# Fitting an antibody to an acidic face of a DUF2442 protein

How does a binder grip a surface crowded with carboxylates? Acidic side chains are well solvated, so covering them costs energy that new interactions must repay. This site, on a bacterial DUF2442 domain-containing protein, mixes such groups with an arginine and several nonpolar side chains.

Target sequence: MIISPKKVWFDEDSMWVGLNDARVIGVPLAWFPRLLNATVAERERFELSAFGIHWEHLDEDISVEGLLAGQGDLTRTPIKVA

Starting antibody Fv: VH: QVQLQQSGAELVRPGTSVKISCKASGYTFTNKAIGWVKQRPGHGLEWIGDIDPLNGRINYNEKFKGKATLTADTSSSTAYMQLSSLTSEDSAVYFCATGRRRLRYWGQGTTLTVSS VL: DIQMTQSSSSFSVSLGDRTTITCKASEDISSYVAWFQQKPGNAPRLLISGASTLQTGVPSRFSGSGSGKDYTLSITSLQTEDVATYYCQQTARLPLTFGGGTKLEIK

The two are predicted to dock like this:
């Protein structure tokens, strides 16, 4: 079964994604600078696909598989345990 | 309609520099990054780097640090790539394209020939 | 850097047939895959992003699938205008990297 986004919503500092398997995941907006710096209206203009969430006008595409793996914006350096 | 128009072909000597332009129209220039891609026969497509015109942030492929310098001028909606210390290995077609995860719109390409 | 490997450099395919092009990443890229078509003398054209999302204006005979490290592009009724070189690209992490390309030819 492909795990797909069903619902997306935001609070002050987080994006929340409801999945088709009934899980809800929350991630910091800071992981996604183009979302963090967008207006509320711009942030809400997304489309859902089987694999992710897409903002055409912000040039942002987020994979649910990526969120489950703890991935953020492609420019983020992964956190290394010292 | 989104368009990226690149400057024309260049024939230059080794050791010199060249600056390729990429003029954007049909969208708000600061809404999308501009990426640069090199194409040579036998070496496929190589991502050089990108620049975000909104905040000026630049990401380089480490292979091209010191070779390529990316800039953008928001007043003219134009991105630039300067290639320095040219050698025959720099002879290629260079493309600009909008975006990062989705390179949606591409310039027509600029052929650079470095000849002794 | 993430290496993208396209196992076939070329295919000869009959008109109207189905064909698939495969691409393997050296590490998990979480469906962050794009597919491009390029004809001689032209820039690459984006066909698919996010492994399976068809771009506006791309015929529905193109589709993409896969997960993890393994991804495919499918063309289900090959037309003459589909003769081109096809590249996969990972967009999970910088530097962005492309596969070596797969050239489709008509038998």
């Amino acid at each position: 079964m492909i795990i797909s986004p069903k619902k997306v919503w935001f609070d002050e500092d987080s994006m929340w994604v409801g999945l088709n398997d009934a899980r809800v995941i929350g991630v910091p907006l800071a992981w996604f600078p183009r979302l963090l710096n967008a207006t509320v209206a711009e942030r809400e203009r997304f489309e859902l696909s089987a694999f992710g969430i897409h903002w055409e006008h912000l040039d942002e595409d987020i994979s649910v598989e990526g969120l489950l793996a703890g991935q953020g914006d492609l420019t983020r350096t992964p956190i290394k345990v010292a | 309609q989104v368009q990226l128009q690149q400057s024309g072909a260049e024939l230059v000597r080794p050791g010199t520099s060249v600056k390729i332009s990429c003029k954007a129209s049909g969208y708000t220039f600061t809404n999308k990054a501009i990426g640069w891609v090199k194409q040579r026969p036998g070496h496929g497509l190589e991502w050089i780097g990108d620049i975000d015109p909104l905040n000026g942030r630049i990401n380089y492929n480490e292979k091209f640090k010191g070779k390529a310098t990316l800039t953008a001028d928001t007043s003219s909606s134009t991105a630039y790539m300067q290639l320095s210390s040219l050698t025959s290995e720099d002879s290629a077609v260079y493309f600009c394209a909008t975006g990062r995860r989705r390179l949606r719109y591409w310039g027509q390409g600029t052929t650079l020939t470095v000849s002794s | 850097d993430i290496q993208m490997t396209q196992s076939s450099s070329s295919f000869s395919v009959s008109l109207g047939d189905r064909t698939t092009i495969t691409c393997k990443a050296s590490e998990d890229i979480s469906s962050y895959v794009a597919w491009f078509q390029q004809k001689p003398g032209n820039a690459p054209r984006l066909l698919i992003s996010g492994a399976s999302t068809l771009q506006t204006g791309v015929p529905s005979r193109f589709s993409g699938s896969g997960s993890g490290k393994d991804y495919t592009l499918s063309i289900t009724s090959l037309q003459t205008e589909d003769v081109a070189t096809y590249y996969c690209q990972q967009t999970a992490r910088l530097p962005l990297t492309f596969g070596g390309g797969t050239k489709l030819e008509i038998k």

All structures and outcomes here come from computer models, without experimental testing. The prefixes H: and L: mark the antibody's heavy and light chains, each numbered sequentially, and unprefixed residues belong to the target. Each candidate is compared with its parent, the best design so far.

At the start, H:Arg100, H:Arg101 and H:Arg102 of CDR-H3 face the target's acids, while CDR-L1 lies against Ile62, Ser63 and Glu65.

## 1. What does H:Gly99Pro do in CDR-H3?

Predicted binding is sharply reduced. H:Gly99 only grazes Asp59, yet with proline the model finds no reliable complex. Proline's ring restricts the backbone and may distort the neighbouring arginines' loop.

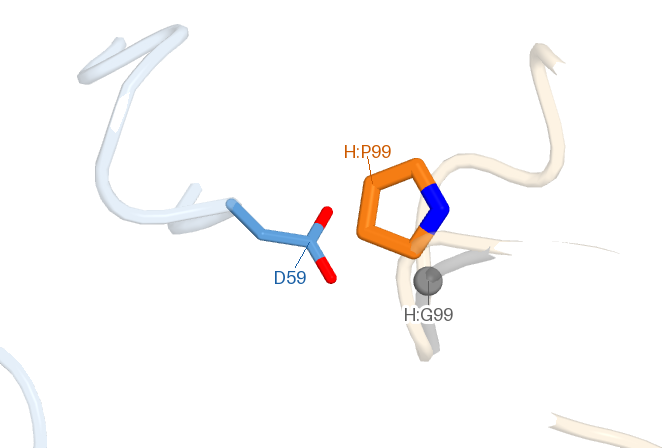
H:Gly99Pro laid onto the parent's pose near Asp59, with the old side chain gray, the new one orange and target residues blue. Dashes in these pictures mark polar contacts in a single prediction; the description keeps to bonds found in a majority of the models.

## 2. How does H:Asp52Pro fare in CDR-H2?

It is predicted to impair binding. The aspartate's salt bridge to Arg34 goes, and proline makes no lasting contact. The antibody shifts, and H:Asn31 loses its hydrogen bond to Arg34. H:Arg101 gains salt bridges to Glu60 and Asp73, apparently too little compensation.

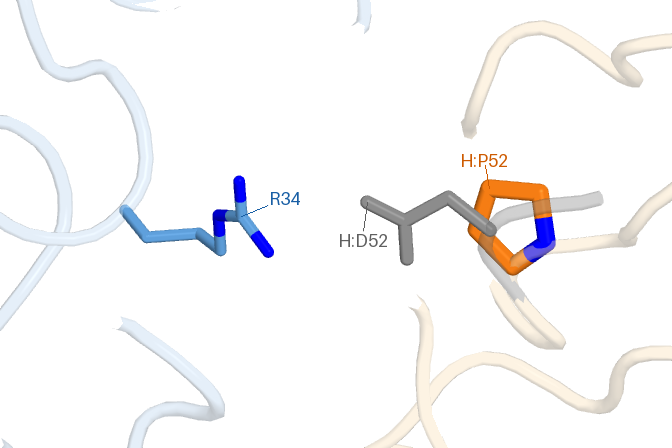
H:Asp52Pro with Arg34.

## 3. And L:Gly50Pro, in CDR-L2?

Predicted binding is reduced. Glycine skims Phe51, whereas proline packs against His54 and Asp61 and L:Ala51 meets Phe51. These added contacts do not explain the loss, though backbone strain might.

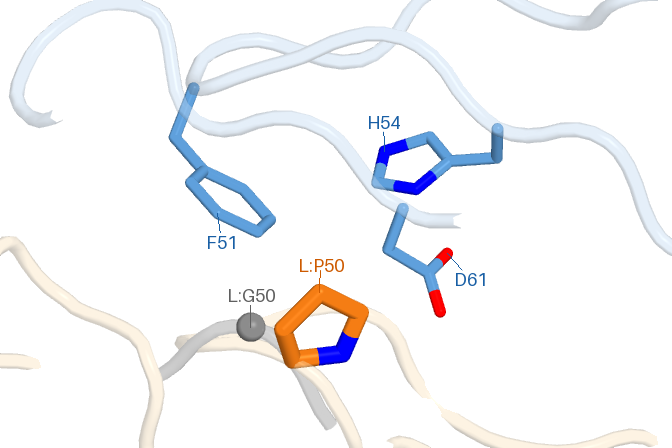
L:Gly50Pro with Phe51, His54 and Asp61.

## 4. What follows from L:Ser31Asp in CDR-L1?

This replacement is predicted to impair binding severely. The serine hydrogen-bonds to Glu65, and aspartate leaves no dependable pose. Repulsion is the likely reason, since a donor becomes a negative charge beside another carboxylate.

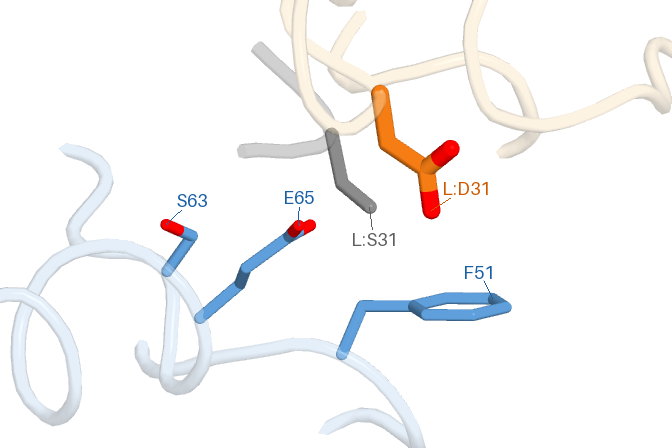
L:Ser31Asp with Phe51, Ser63 and Glu65.

## 5. What about L:Tyr32Lys next door?

Predicted binding is greatly reduced. The tyrosine packs against Ile62 and Ser63 and hydrogen-bonds to the Ser63 backbone. With lysine the complex becomes uncertain, suggesting that a flexible cation cannot replace a rigid phenol here, even on an acidic target.

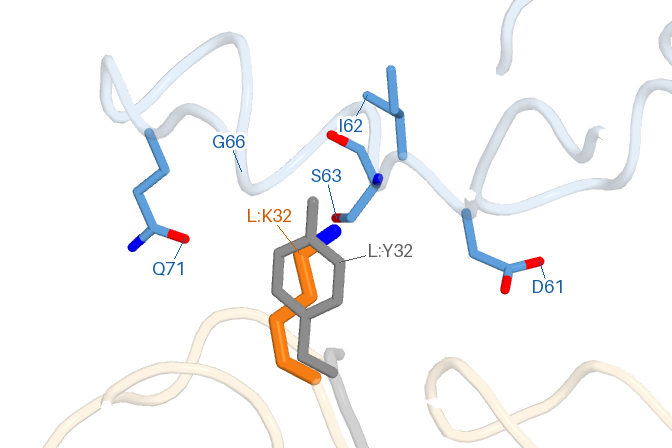
L:Tyr32Lys laid onto the parent's pose, with Asp61, Ile62, Ser63, Gly66 and Gln71.

## 6. How does L:Leu94Tyr play out in CDR-L3?

Predicted binding is improved, and this candidate becomes the parent. Leucine packs against Leu74 and Thr75, while tyrosine here keeps only Leu74. Meanwhile H:Arg100 gains salt bridges to Glu60 and Asp73, so the benefit may be indirect, with the larger ring helping to seat CDR-H3.

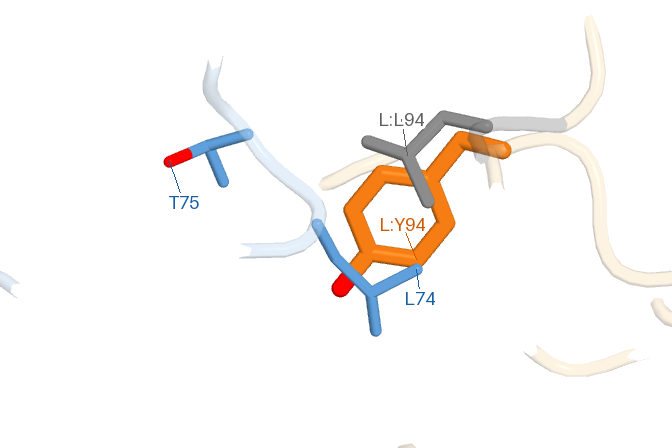
L:Leu94Tyr with Leu74 and Thr75.

## 7. What comes of H:Arg100Lys + L:Ser31Asn?

The pair is predicted to impair binding heavily. In the parent, H:Arg100 bridges Glu60 and Asp73 and rests on Leu74, while L:Ser31 touches Phe51 and bonds to Glu65. No credible pose remains. Lysine lacks arginine's broad fan of donors and asparagine is bulkier than serine, so either could be responsible.

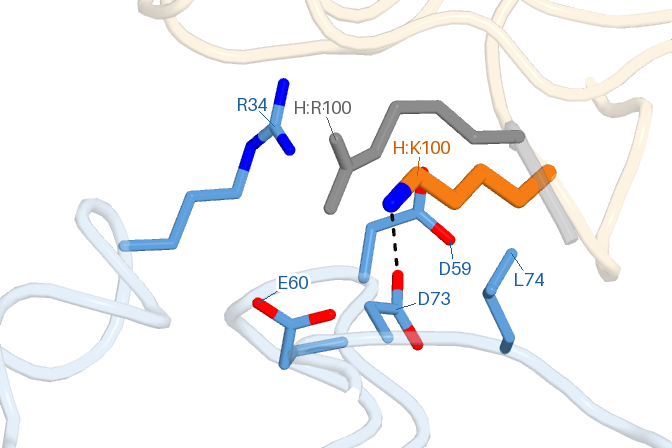
H:Arg100Lys with Arg34, Asp59, Glu60, Asp73 and Leu74.

## 8. What does L:Leu96His do in CDR-L3?

Predicted binding is reduced. Leucine merely brushes Leu74, and histidine packs against Thr75. CDR-H3 gains polar contacts, but H:Arg101 and L:Tyr94 both let go of Leu74. That lost nonpolar packing may outweigh the gains.

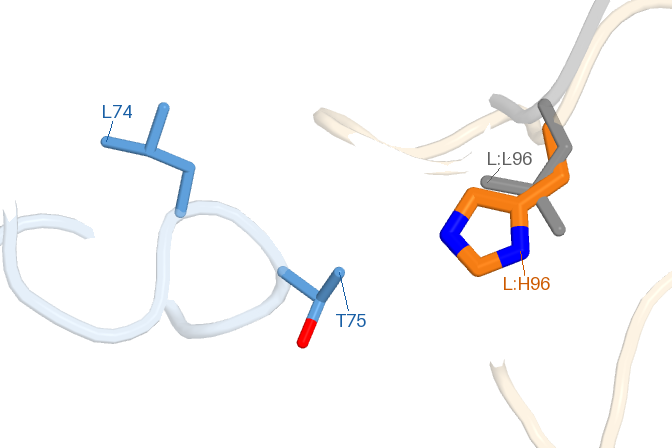
L:Leu96His with Leu74 and Thr75.

## 9. How much does L:Tyr32Phe matter?

Predicted binding is drastically reduced. The parent's tyrosine contacts Phe51, Ile62 and Ser63. Phenylalanine removes only the hydroxyl, and with it any chance of the hydrogen bond to the Ser63 backbone, yet no convincing complex forms. Taken with the lysine result, this suggests a need for a donor held precisely by a ring.

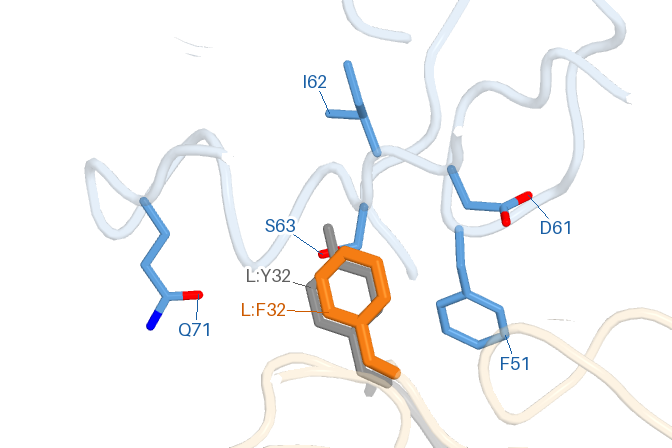
L:Tyr32Phe with Phe51, Asp61, Ile62, Ser63 and Gln71.

## 10. What happens with L:Ala92Phe in CDR-L3?

It is predicted to impair binding greatly. Alanine has only glancing contact with Leu74, and with phenylalanine the model cannot place the antibody reliably. There may be no room for a ring.

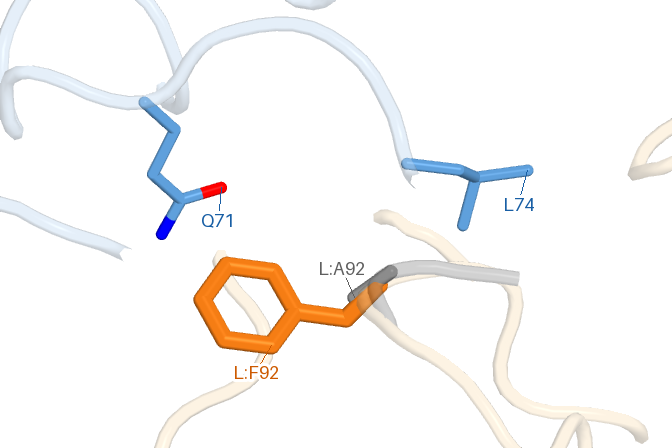
L:Ala92Phe laid onto the parent's pose, with Gln71 and Leu74.

## 11. Where does H:Asn31Tyr + H:Gly99His lead?

Predicted binding is much reduced. H:Asn31 of CDR-H1 bonds to Arg34 through its backbone, and H:Gly99 sits just beside Asp59. With both enlarged, no dependable pose emerges. Crowding at H:99 would fit the proline result too, but the two effects cannot be separated.

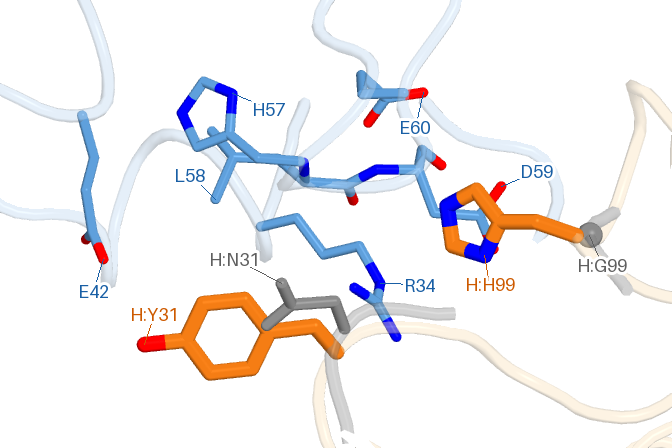
H:Asn31Tyr + H:Gly99His laid onto the parent's pose, with Arg34, Glu42, His57, Leu58, Asp59 and Glu60.

## 12. What does L:Ser31Thr bring to CDR-L1?

Predicted binding is improved, making this the new parent. Serine touches Phe51 and bonds to Glu65, whereas threonine packs against both and bonds to Ser63. L:Ala51 also reaches Phe51, and H:Arg100 bonds to the Asp59 backbone. The extra methyl plausibly tightens the fit while preserving a neutral hydroxyl.

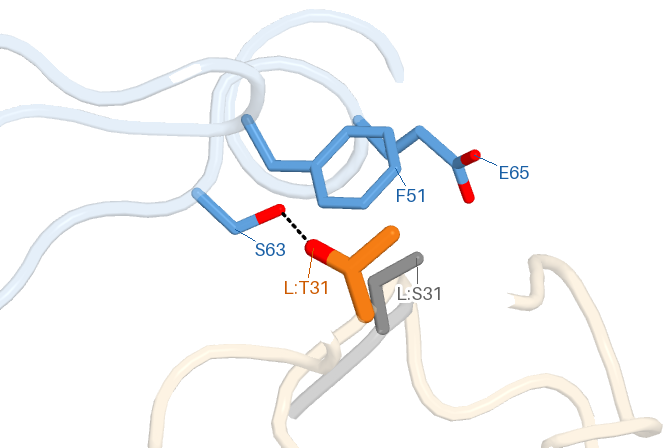
L:Ser31Thr with Phe51, Ser63 and Glu65.

## 13. How does L:Thr31Ala + L:Tyr94Arg turn out?

Together they are predicted to impair binding severely, and no trustworthy pose remains. Alanine cannot make threonine's bond to Ser63, and arginine brings charge where tyrosine, in this parent, covers Leu74 and Thr75. Either change could account for the loss.

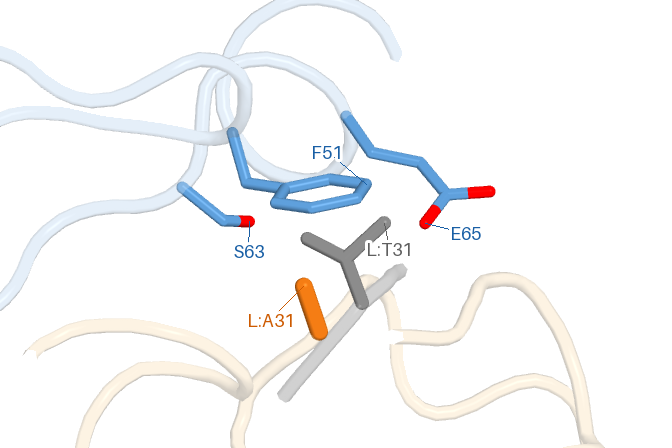
L:Thr31Ala with Phe51, Ser63 and Glu65.

## 14. What about H:Ala33Arg + L:Ser30Leu, in CDR-H1 and CDR-L1?

Predicted binding is improved, and both replacements are carried forward. H:Arg33 keeps alanine's backbone bond to Asp59 and adds a salt bridge and another hydrogen bond to it, despite lying near the positive Arg34.

L:Leu30 keeps the backbone bond to Ser63 and trades serine's hydrogen bond to Gln71 for broader packing, across helical Glu65, Gly66 and Ala69 and onto Gln71. Elsewhere H:Leu54 settles against Arg34, while H:Arg57 leaves Thr75. Both replacements look suitable, but neither can be credited alone.

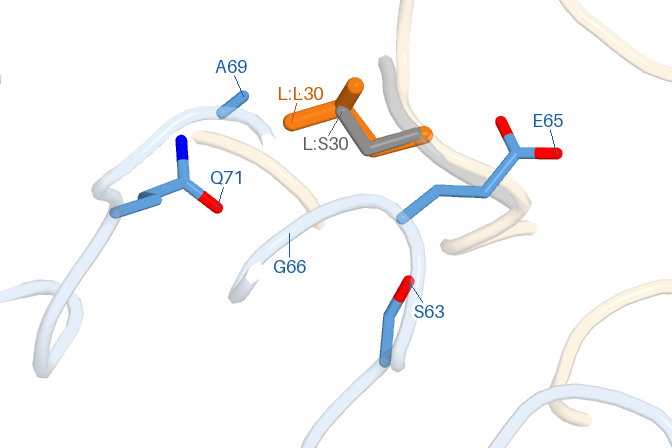
L:Ser30Leu with Ser63, Glu65, Gly66, Ala69 and Gln71.

## 15. What is the effect of L:Arg93Lys in CDR-L3?

Predicted binding is essentially unchanged, so the parent stays. Arginine only skirts Gln71 and Leu74, and lysine only Leu74. Exchanging cations at so peripheral a position seems to matter little.

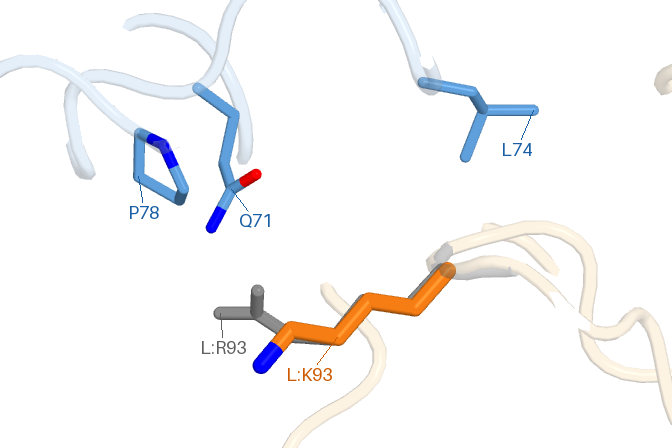
L:Arg93Lys with Gln71, Leu74 and Pro78.

## 16. What results from H:Asn31His + H:Arg101Tyr?

Predicted binding is steeply reduced. Histidine retains the backbone bond to Arg34. Tyrosine packs against Glu60 and Asp61 but lacks arginine's bond to the Asp61 backbone and its contact with Leu74. The antibody shifts, breaking the salt bridges from H:Lys32 to Glu56 and from H:Arg100 to Glu60. Losing a cation among acids is the likelier cause, though it is not isolated.

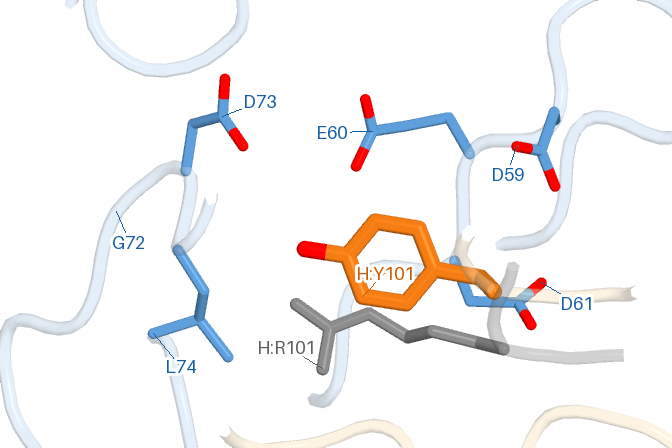
H:Arg101Tyr with Asp59, Glu60, Asp61, Gly72, Asp73 and Leu74.

## 17. What does H:Thr30Glu do in CDR-H1?

Predicted binding is about the same, and the parent is kept. Both residues bond to Arg34 through the backbone, which probably explains why the side chain makes little difference.

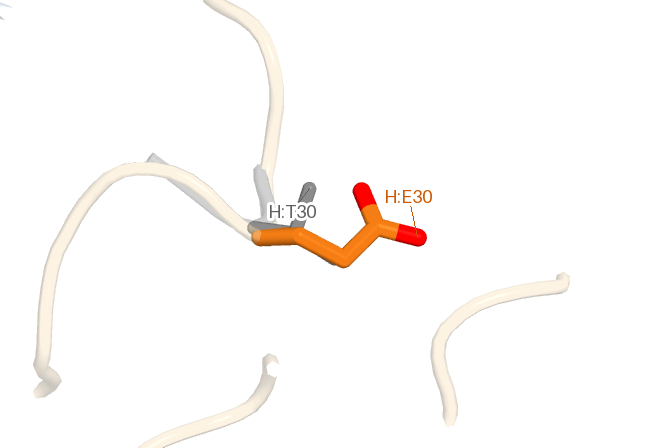
H:Thr30Glu, with no target residue close enough to be drawn.

## What this target wants from a binder

The best design is candidate 14, carrying L:Leu94Tyr + L:Ser31Thr + H:Ala33Arg + L:Ser30Leu. Its modelled interface is confident, and its predicted binding is greatly improved over the start.

Final design: VH: QVQLQQSGAELVRPGTSVKISCKASGYTFTNKRIGWVKQRPGHGLEWIGDIDPLNGRINYNEKFKGKATLTADTSSSTAYMQLSSLTSEDSAVYFCATGRRRLRYWGQGTTLTVSS VL: DIQMTQSSSSFSVSLGDRTTITCKASEDILTYVAWFQQKPGNAPRLLISGASTLQTGVPSRFSGSGSGKDYTLSITSLQTEDVATYYCQQTARYPLTFGGGTKLEIK

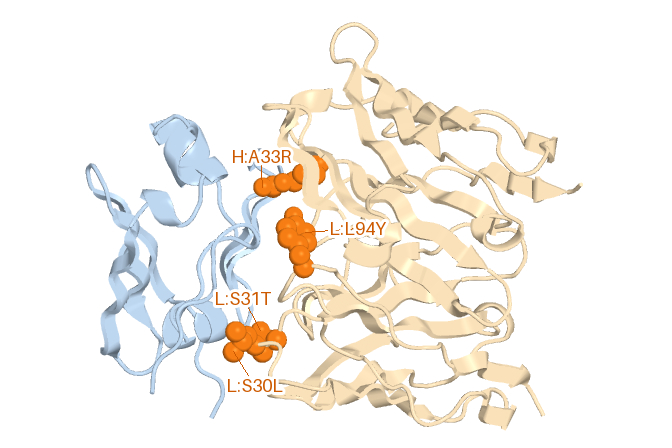
The whole final complex, with the target pale blue, the binder pale orange and side chains that differ from the start as orange spheres.

The predictions favor a cationic heavy chain facing the acids. H:Arg100 pairs with Glu60 and Asp73, H:Arg101 holds the Asp61 backbone, and H:Arg102 pairs with Glu56 and Asp61. H:Lys32 and H:Arg104 also engage Glu56, and H:Arg33 takes Asp59. The basic Arg34 is best met by an acid, H:Asp52.

On the light chain, they favor neutral side chains that fit closely: a small hydroxyl-bearing residue at L:31, preferably threonine, and tyrosine at L:32 to bond with the Ser63 backbone. Tyrosine at L:94 covers Leu74, and leucine at L:30 appears to suit the helix, though it is tested only in a pair.

They disfavor proline at H:52, H:99 and L:50, negative charge at L:31 beside Glu65, a bulky ring at L:92, and histidine at L:96, which disturbs the packing on Leu74. H:30 and L:93 tolerate the replacements tried, but slight contact does not by itself mean that a position is free to change.